The chosen site on this Achromobacter recombinase posed a problem of mixed chemistry. Its helices and loops placed acidic and basic side chains close to aromatic rings, histidines and leucines. A binder had to cover the nonpolar surface while leaving the neighboring charges and hydrogen-bonding groups with suitable partners. The binder was a nanobody, numbered here sequentially along its chain. Structures and outcomes were computed rather than measured, with each binding change reflecting how a predictive model rated that variant's interface.

Target sequence: MKGKPRTAVERRFHDLLCSVVGCAACRFGHSVVTHHVSVHHMRGRTRPGVQFFVLPLCAGHHQKGTGASWMKSVHEDKAEFVTRYGTQEHLLRLCVMFVLARGHNVPDAALCAAGIDPQVAAAALAMRQEGEGGAS

Starting nanobody sequence: QVQLVQSGGGLVQAGGSLRLSCAASVRLSSLRVIGWYRQAPGKQRELVADITSNGKTRYADSGKGRFTISRDNAKNTVYLQMNRLKPEDTAVYYCHALNHDGFDSTAWGQGTQVTVSS

The predicted pose of the binder on its target:
């Protein structure tokens, strides 16, 4: 099913995840930074806000057969992926909190998708922006 | 904060064996994954082997068939048994753990040198 083109807000959110987090499984599961990633959609294309239920994943963690042989992608073996890295919802929360902690705001829809209290997000962002506006 | 203390390692002849140990400051059941990485000079750090809280193991190709990861829950310790060592296994080996308790909870051991002479 072809969806509508992403809005500017959605594109910015995806770009932010890919550039700041990189592969969520590599970063949070292996302490490795990998920016050769694509956007994995956690939900079907018919739900509201589908473009905010996403994870940045490298090929080995996203799709079968293209990463190192030890890698288990979310599409290959979801149960093992969850055992090793947590639920997809958990990883999304980690991604959004990581981005906020680096001083990058996200859309309210992304906070909702990640289940993050907007007041917690605003406080974290306000403290970071008082210190400086770095990109990391 | 999880602390990982490594022991073992050292110099060994090609074809020999070593056993690395990594003691955790928490129960191993509280860790989602614990395992071993290695880094040779000028190379990227790479996974060697890991084991989940429920005992499922994973091995990188470089040591598959030669290396065995195991754990002793009573001692909160994970072991890497390395057999038929080759000069290309020479690296600093690091213990690494991923905690269950949420946001950005990882830990690294101090590293131990393994040197395999020809």
């Amino acid at each position: 099913m072809k969806g509508k083109p992403r809005t500017a807000v959605e594109r910015r959110f995806h770009d932010l995840l890919c550039s700041v987090v990189g592969c969520a499984a590599c970063r949070f599961g292996h302490s490795v930074v990998t920016h050769h990633v694509s956007v994995h959609h956690m939900r079907g294309r018919t739900r509201p806000g589908v473009q905010f239920f996403v994870l940045p994943l490298c090929a080995g963690h996203h799709q079968k057969g293209t990463g190192a042989s030890w890698m288990k992608s979310v599409h290959e073996d979801k149960a093992e992926f969850v055992t090793r890295y947590g639920t997809q919802e958990h990883l999304l929360r980690l991604c959004v909190m990581f981005v906020l902690a680096r001083g990058h705001n996200v859309p309210d829809a992304a906070l909702c998708a990640a289940g993050i209290d907007p007041q917690v997000a605003a406080a974290a962002l306000a403290m970071r922006q008082e210190g400086e506006g770095g990109a990391s | 904060q999880v602390q990982l203390v490594q022991s073992g390692g050292g110099l060994v002849q090609a074809g020999g064996s070593l056993r690395l140990s990594c003691a955790a400051s928490v129960r191993l059941s509280s860790l989602r994954v614990i395992g071993w990485y290695r880094q040779a000079p000028g190379k990227q750090r790479e996974l060697v082997a890991d084991i989940t809280s429920n005992g499922k193991t994973r091995y990188a190709d470089s040591g598959k068939g030669r290396f065995t990861i195991s754990r002793d829950n009573a001692k909160n310790t994970v072991y890497l048994q390395m057999n038929r060592l080759k000069p290309e296994d020479t690296a600093v080996y690091y213990c690494h753990a991923l905690n269950h308790d949420g946001f950005d909870s990882t830990a690294w051991g101090q590293g131990t040198q393994v040197t395999v002479s020809s």

In the starting model, the nanobody's CDR1 and CDR2 loops gathered around the target's T83, R84 and Y85. Binder D50 formed a salt bridge with target R84, and binder K56 formed another with target E80. CDR3 reached the target's G29, H30 and S31 as well as its L94 and M97. The framework also took part, with Y37, L47, D61 and W108 meeting target H30, W70, S69 and S31, respectively. This sequence served as the initial working design, and each variant was built on and compared with the working design of the moment.

The first mutation, G to E at position 102 in CDR3, was computed to be favorable. The glycine had only grazed the target's H90, and the glutamate did little more, brushing H90 and L94. The clearer change came two residues along, where binder D104 gained a hydrogen bond to target H90 and packed against both H90 and L94. Glycine allows a loop many conformations, so the benefit may have been indirect, with this particular replacement settling CDR3 in a shape that presented D104 to the target. The variant became the working design.

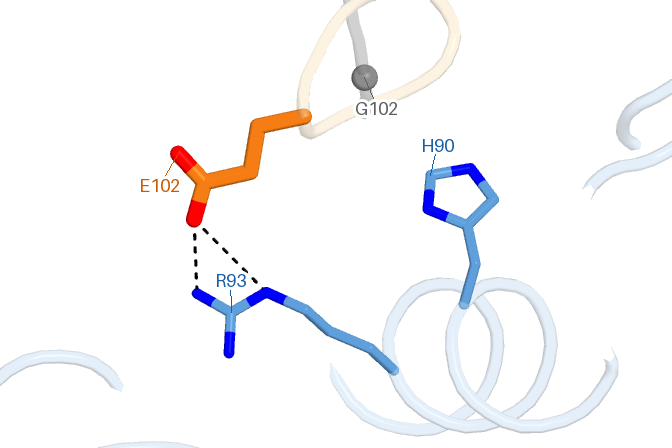
G to E at binder position 102 near target H90 and R93, with the old side chain in gray, the new one in orange and target residues in blue. Here and below, any dashes link polar atoms that lie close in one sampled model; a bond that most other predictions lack is treated as absent in the text.

Changing K to G at position 56 in CDR2 was predicted to weaken binding greatly. The lysine had lain against the target's E80 and formed a salt bridge with it, while its backbone hydrogen-bonded to target R84. With glycine there, the nanobody could not be placed reliably. Loss of the charge pair was a likely cause, and a more flexible backbone may have contributed. K56 was kept.

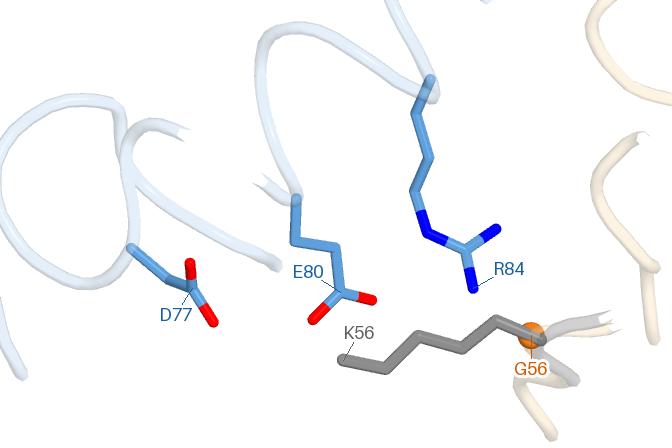
K to G at binder position 56, laid onto the earlier design's pose, with target D77, E80 and R84.

With T to K at position 52, also in CDR2, predicted affinity was much lower. The threonine had fitted against the target's T83 and R84, whereas the lysine variant yielded no dependable binding geometry. A long, positively charged side chain probably suited neither the space available nor the neighboring arginine. The working design was unchanged.

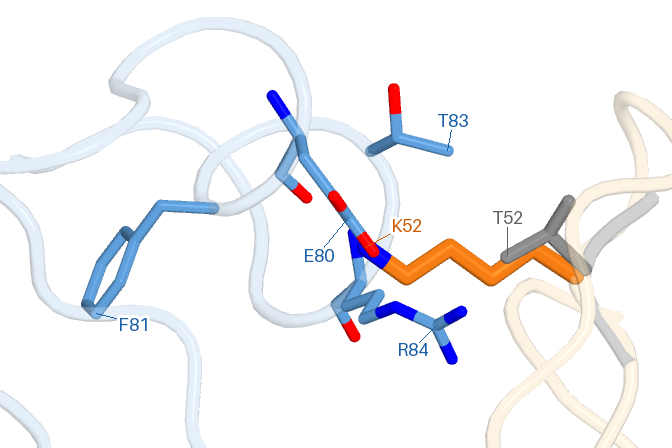
T to K at binder position 52, superimposed on the earlier design's pose, with target E80, F81, T83 and R84.

Two mutations made together, S to G at position 53 in CDR2 and E to Y at position 102 in CDR3, left predicted affinity about the same. Position 53 made no consistent contact with the target as either residue. The tyrosine exchanged the glutamate's faint contacts with target H90 and L94 for packing against target R93, to which its backbone also hydrogen-bonded. These new contacts brought no net gain, although the pairing left each mutation's own effect unknown. Neither was carried forward.

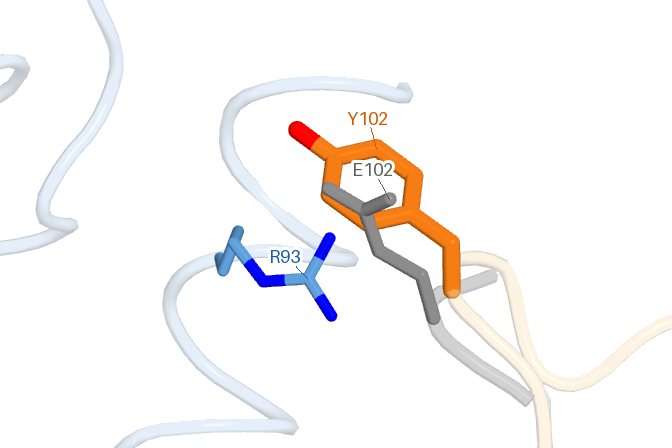
E to Y at binder position 102, shown with target R93.

Replacing F with I at position 103 in CDR3 was computed to be strongly unfavorable. The phenylalanine had rested on the target's M97, and the model found no convincing pose once it was replaced. Both residues are hydrophobic, so that property alone was evidently insufficient. A flat ring packs well against methionine, and the shorter, branched isoleucine may have failed to reproduce that fit or to support the same loop shape. F103 stayed.

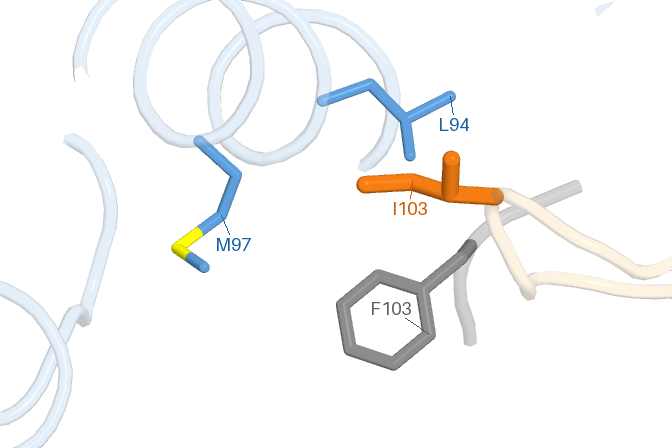
F to I at binder position 103, shown with target L94 and M97.

A variant carrying V to E at position 33 in CDR1 had far lower predicted affinity. The valine had packed against the target's R84, and the variant's placement on the target was uncertain. A glutamate beside an arginine might seem a good match, but R84 already had a salt-bridge partner in binder D50. The longer acid may have crowded that pair and brought an extra charge into a confined space. It was not retained.

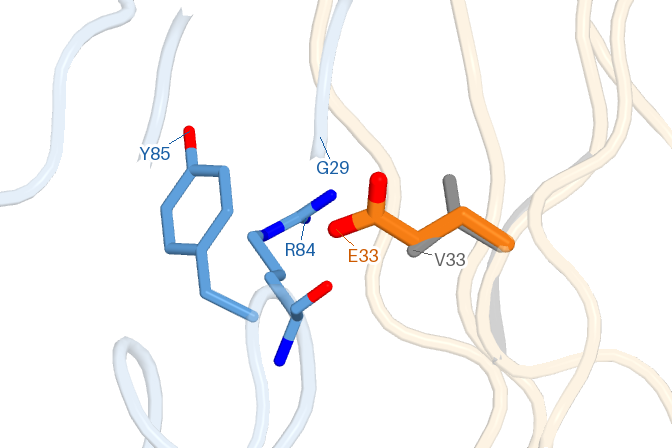
V to E at binder position 33, overlaid on the earlier design's pose, with target G29, R84 and Y85.

The mutation of L to F at position 98 in CDR3 was predicted to weaken binding. The leucine had made only light contact with the target's F28, G29 and R84, whereas the phenylalanine packed against all of these and Y85. Binder R32 also gained a hydrogen bond to the backbone of target V82 and a contact with target G86. However, binder D104 lost its hydrogen bond to target H90 and its packing on H90 and L94. The larger ring apparently improved its own surroundings at the expense of another part of CDR3, and the working design kept L98.

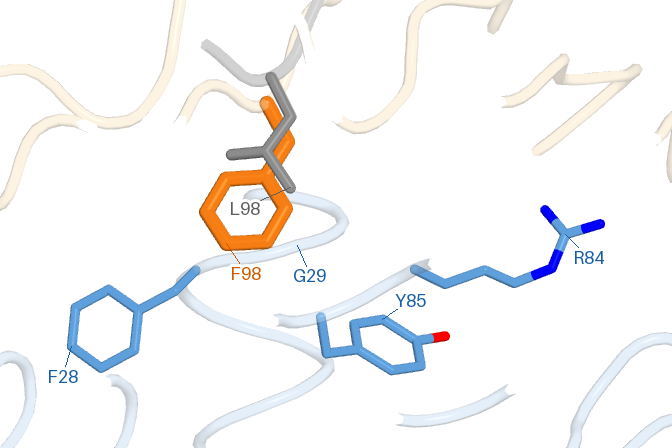
L to F at binder position 98, shown with target F28, G29, R84 and Y85.

For E to F at position 102, the computed effect was unfavorable. The glutamate had been at the fringe of the target's H90 and L94, and no trustworthy arrangement emerged for the phenylalanine variant. Losing such faint contacts did not explain the result. The earlier tyrosine variant had held level, which hinted that a polar tip mattered here, but that variant also carried a mutation at position 53. E102 remained in place.

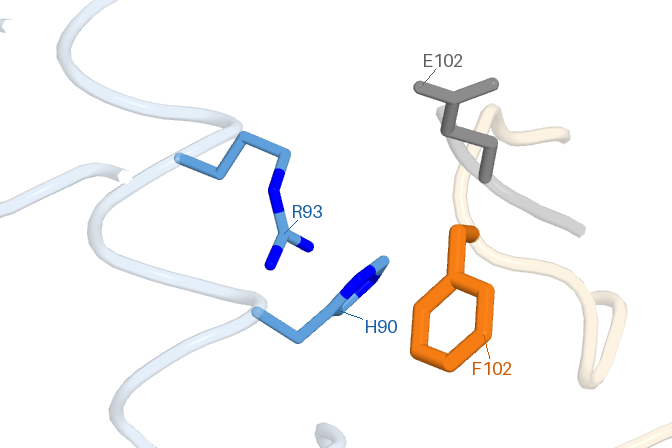
E to F at binder position 102, shown with target H90 and R93.

Combining R to G at position 32 in CDR1 with L to F at position 98 in CDR3 lowered predicted affinity sharply. In the working design, the arginine had packed against the target's R84 and Y85, and the leucine had lightly touched target F28, G29 and R84. The double mutant had no well-defined pose. Because the phenylalanine alone had been less damaging, removing the arginine side chain probably added to the penalty. Both mutations were set aside.

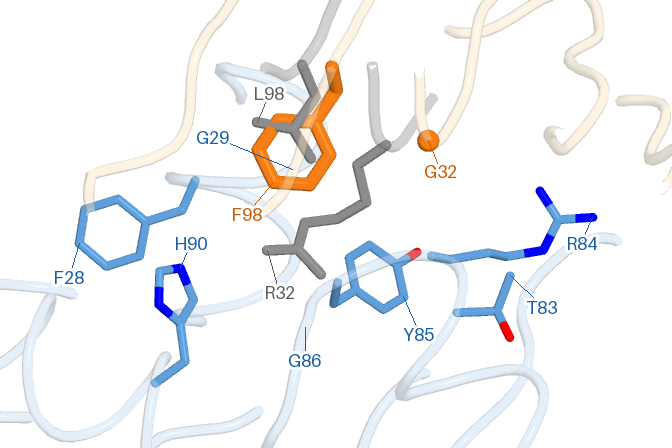
L to F at binder position 98 and R to G at position 32, shown with target residues including F28, G29, R84 and Y85.

On its own, R to A at position 32 was predicted to weaken binding. Alanine was too short to be likely to preserve the arginine's packing against the target's R84 and Y85, and the model could not settle on a placement. Together with the glycine variant, this suggested that the position benefited from a long side chain, although it did not separate length from charge. R32 was kept.

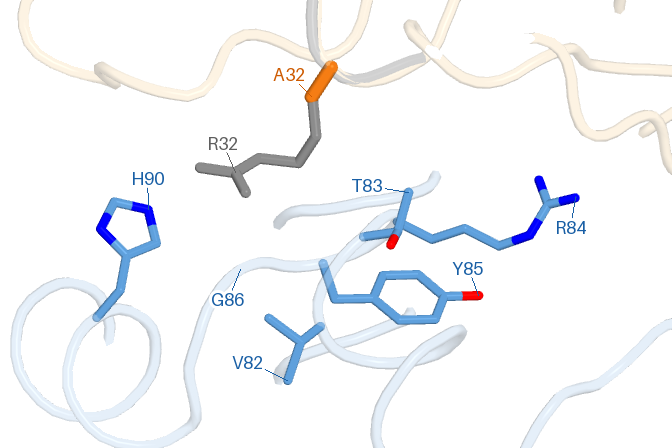
R to A at binder position 32, laid onto the earlier design's pose, with target residues including T83, R84, Y85 and H90.

Predicted affinity was much lower after H to L at position 96, at the base of CDR3. The histidine had hydrogen-bonded to the target's S31, and the leucine variant gave no reliable complex. Leucine offers similar bulk but its side chain cannot donate or accept a hydrogen bond, so it probably left the serine hydroxyl facing a nonpolar surface. The working design retained the histidine.

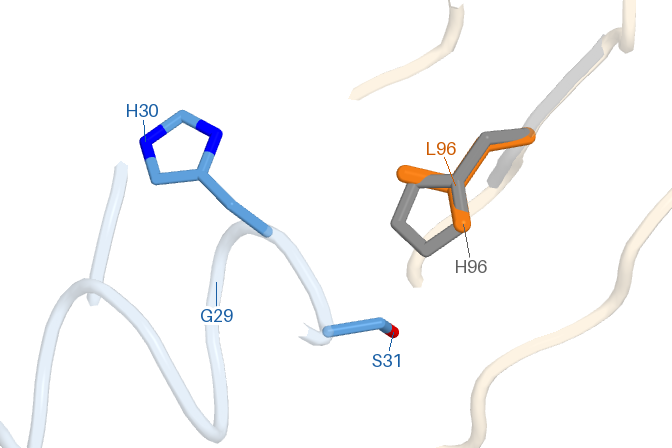
H to L at binder position 96, superimposed on the earlier design's pose, with target G29, H30 and S31.

The pairing of K to N at position 56 in CDR2 with F to W at position 103 in CDR3 was computed to be highly unfavorable. The lysine had supplied the salt bridge to the target's E80, and the phenylalanine had packed on target M97. The variant's orientation could not be established. Asparagine lacks the lysine's reach and charge, while tryptophan needs more room than phenylalanine, so either mutation or both could have been responsible. Neither was adopted.

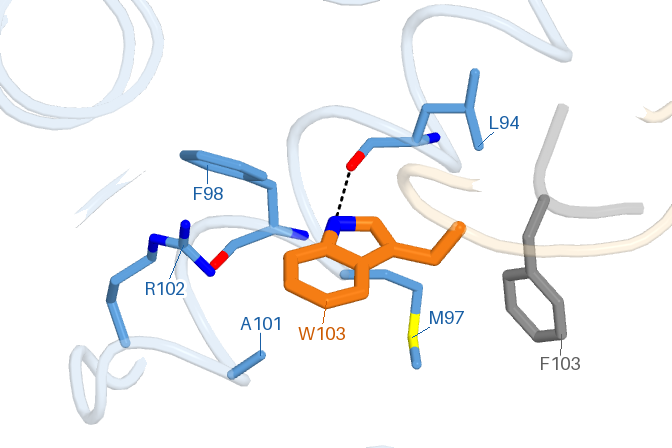
F to W at binder position 103, shown with target L94, M97, F98, A101 and R102.

A change from V to L at position 33 was predicted to weaken binding substantially. The valine's packing against the target's R84 gave way to a complex that could not be modelled with confidence. Leucine is uncharged and only one carbon larger, so charge could not account for both this result and that of the glutamate. Both side chains reach farther than valine, which pointed to limited room beside R84. The leucine was discarded.

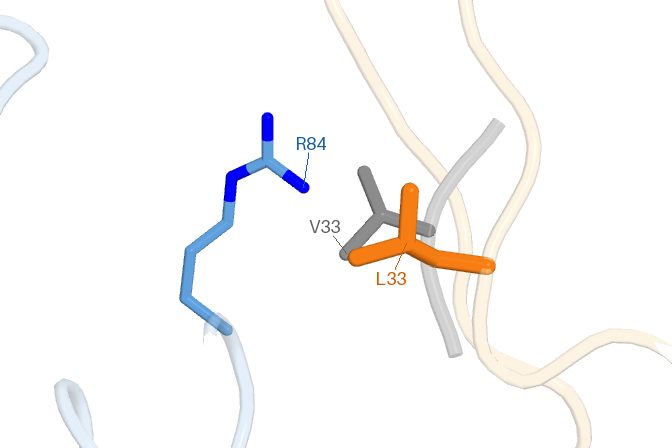
V to L at binder position 33, shown with target R84.

Substituting T with S at position 57 in CDR2 left predicted affinity essentially unchanged. Both residues made only marginal contact with the target's R84. The threonine's methyl group therefore seemed to contribute little to the interface, unlike the side chain of the adjacent K56. With no gain, the working design stayed as it was.

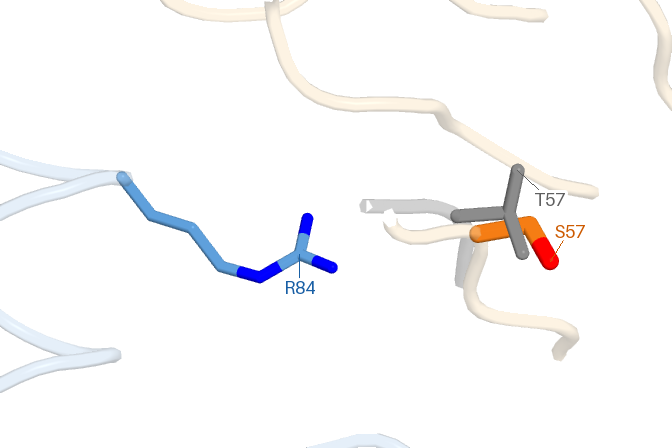
T to S at binder position 57, shown with target R84.

Shortening E to D at position 102 was computed to be very unfavorable. The glutamate had only skimmed the target's H90 and L94, yet the aspartate variant had no credible pose. Direct contacts did not account for so large a change. The two acids carry the same charge, so negative charge alone was not what suited this position. Aspartate holds its carboxylate closer to the backbone and may have favored a different CDR3 conformation. E102 was kept.

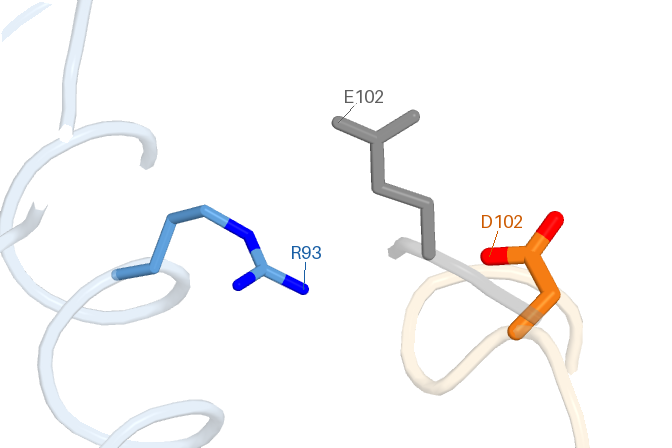
E to D at binder position 102, shown with target R93.

The mutation of D to N at position 104 in CDR3 was predicted to strengthen binding. The aspartate had hydrogen-bonded to the target's H90 and packed against H90 and L94. The asparagine kept that hydrogen bond and the L94 contact, packed against target F28, and added hydrogen bonds to the backbone of target F28 and Y85. An amide can donate hydrogen bonds to backbone carbonyls, which a charged carboxylate cannot, and it is less costly to bury beside nonpolar residues. Both properties plausibly helped, and this variant became the working design.

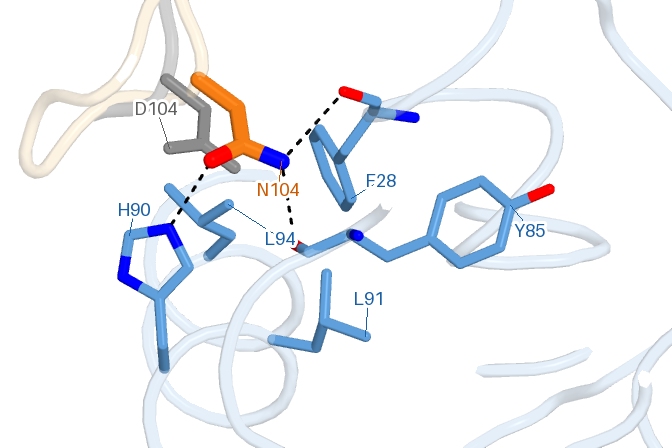
D to N at binder position 104, shown with target F28, Y85, H90, L91 and L94.

With R to K at position 58 in CDR2, predicted affinity was lower. The arginine had packed against the target's W70 and R84 and hydrogen-bonded to target Y85, despite lying near the like charge of R84. The lysine kept the packing and hydrogen-bonded to the backbone of W70, but it lost the bond to Y85 and lay against target K72, another positive residue. It thus traded one repulsive neighbor for another, and it lacked the flat group that may have helped arginine fit between W70 and R84. The mutation was not kept.

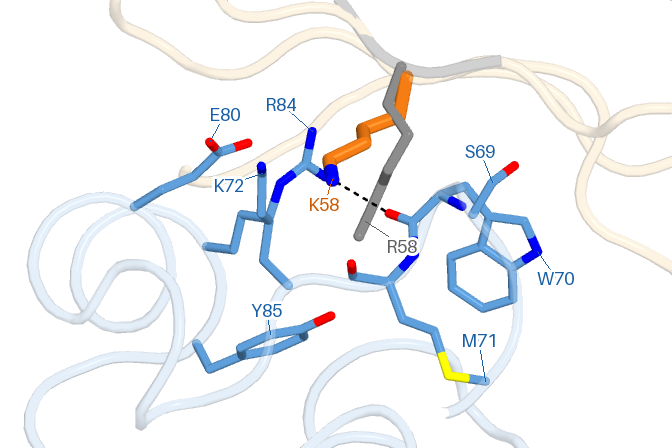
R to K at binder position 58, shown with target residues including W70, K72, R84 and Y85.

A variant with both V to T at position 33 in CDR1 and R to Y at position 58 in CDR2 was computed to be favorable. The tyrosine preserved the packing against the target's W70 and R84, and it both packed against and hydrogen-bonded to target E80. The bond to target Y85 was gone, but so was the positive charge beside R84. The threonine, close to valine in size and shape, touched R84 more lightly, and binder T52 lost its contact with that residue. A neutral, planar side chain at position 58 offered a plausible explanation, but neither mutation was tested alone, so the gain belonged to the pair. Both entered the working design.

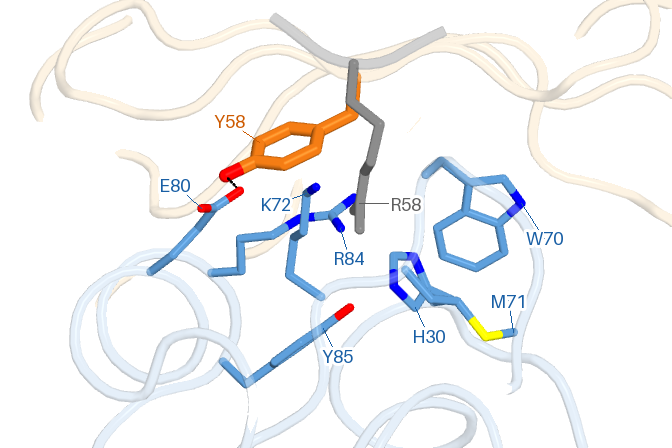
R to Y at binder position 58, shown with target residues including W70, E80, R84 and Y85.

That variant was the best design overall. It differed from the start by V to T at position 33, R to Y at position 58, G to E at position 102 and D to N at position 104. Its predicted affinity was far higher than that of the starting nanobody, although the modelled interface was only moderately confident.

Final nanobody sequence: QVQLVQSGGGLVQAGGSLRLSCAASVRLSSLRTIGWYRQAPGKQRELVADITSNGKTYYADSGKGRFTISRDNAKNTVYLQMNRLKPEDTAVYYCHALNHDEFNSTAWGQGTQVTVSS

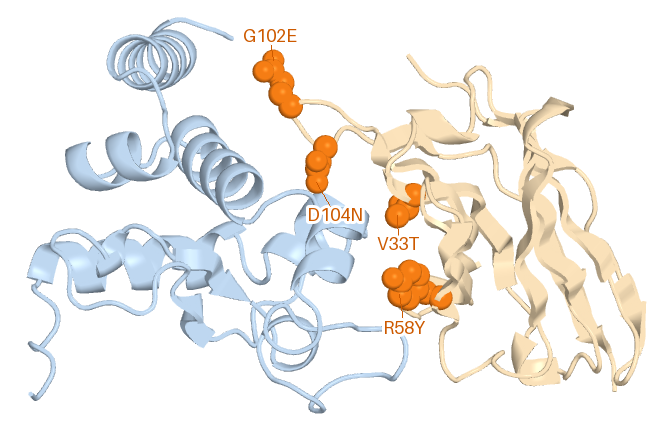
The whole final complex, with the target in pale blue, the binder in pale orange and the side chains that differ from the start as orange spheres.

Taken together, the predictions favored a binder that paired the target's charges precisely, with K56 opposite target E80 and D50, which was never varied, opposite target R84. Near R84 they favored compact residues, namely threonine at binder position 52 and valine or threonine at 33. They also favored a long side chain at 32, where arginine lay on target Y85 and finally hydrogen-bonded to target H90. At 58, a planar side chain appeared to suit target W70 and R84, with tyrosine also reaching E80, though it was tested only alongside T33. In CDR3, the preferred residues were histidine at 96 to bond with target S31 and a neutral amide at 104 to engage target H90 and the backbone of F28 and Y85. The framework contacts from Y37, L47, D61 and W108 persisted but went untested.

The predictions disfavored longer side chains at binder positions 33 and 52, truncation at 32 or 56, lysine at 58, a nonpolar residue at 96 and added bulk at 98. They also favored keeping E102 and F103, even though neither was among the final design's main contacts, possibly because they shaped CDR3. Similar chemistry was no guarantee of a tolerated exchange, since aspartate at 102, isoleucine at 103 and leucine at 33 were each predicted to weaken binding greatly.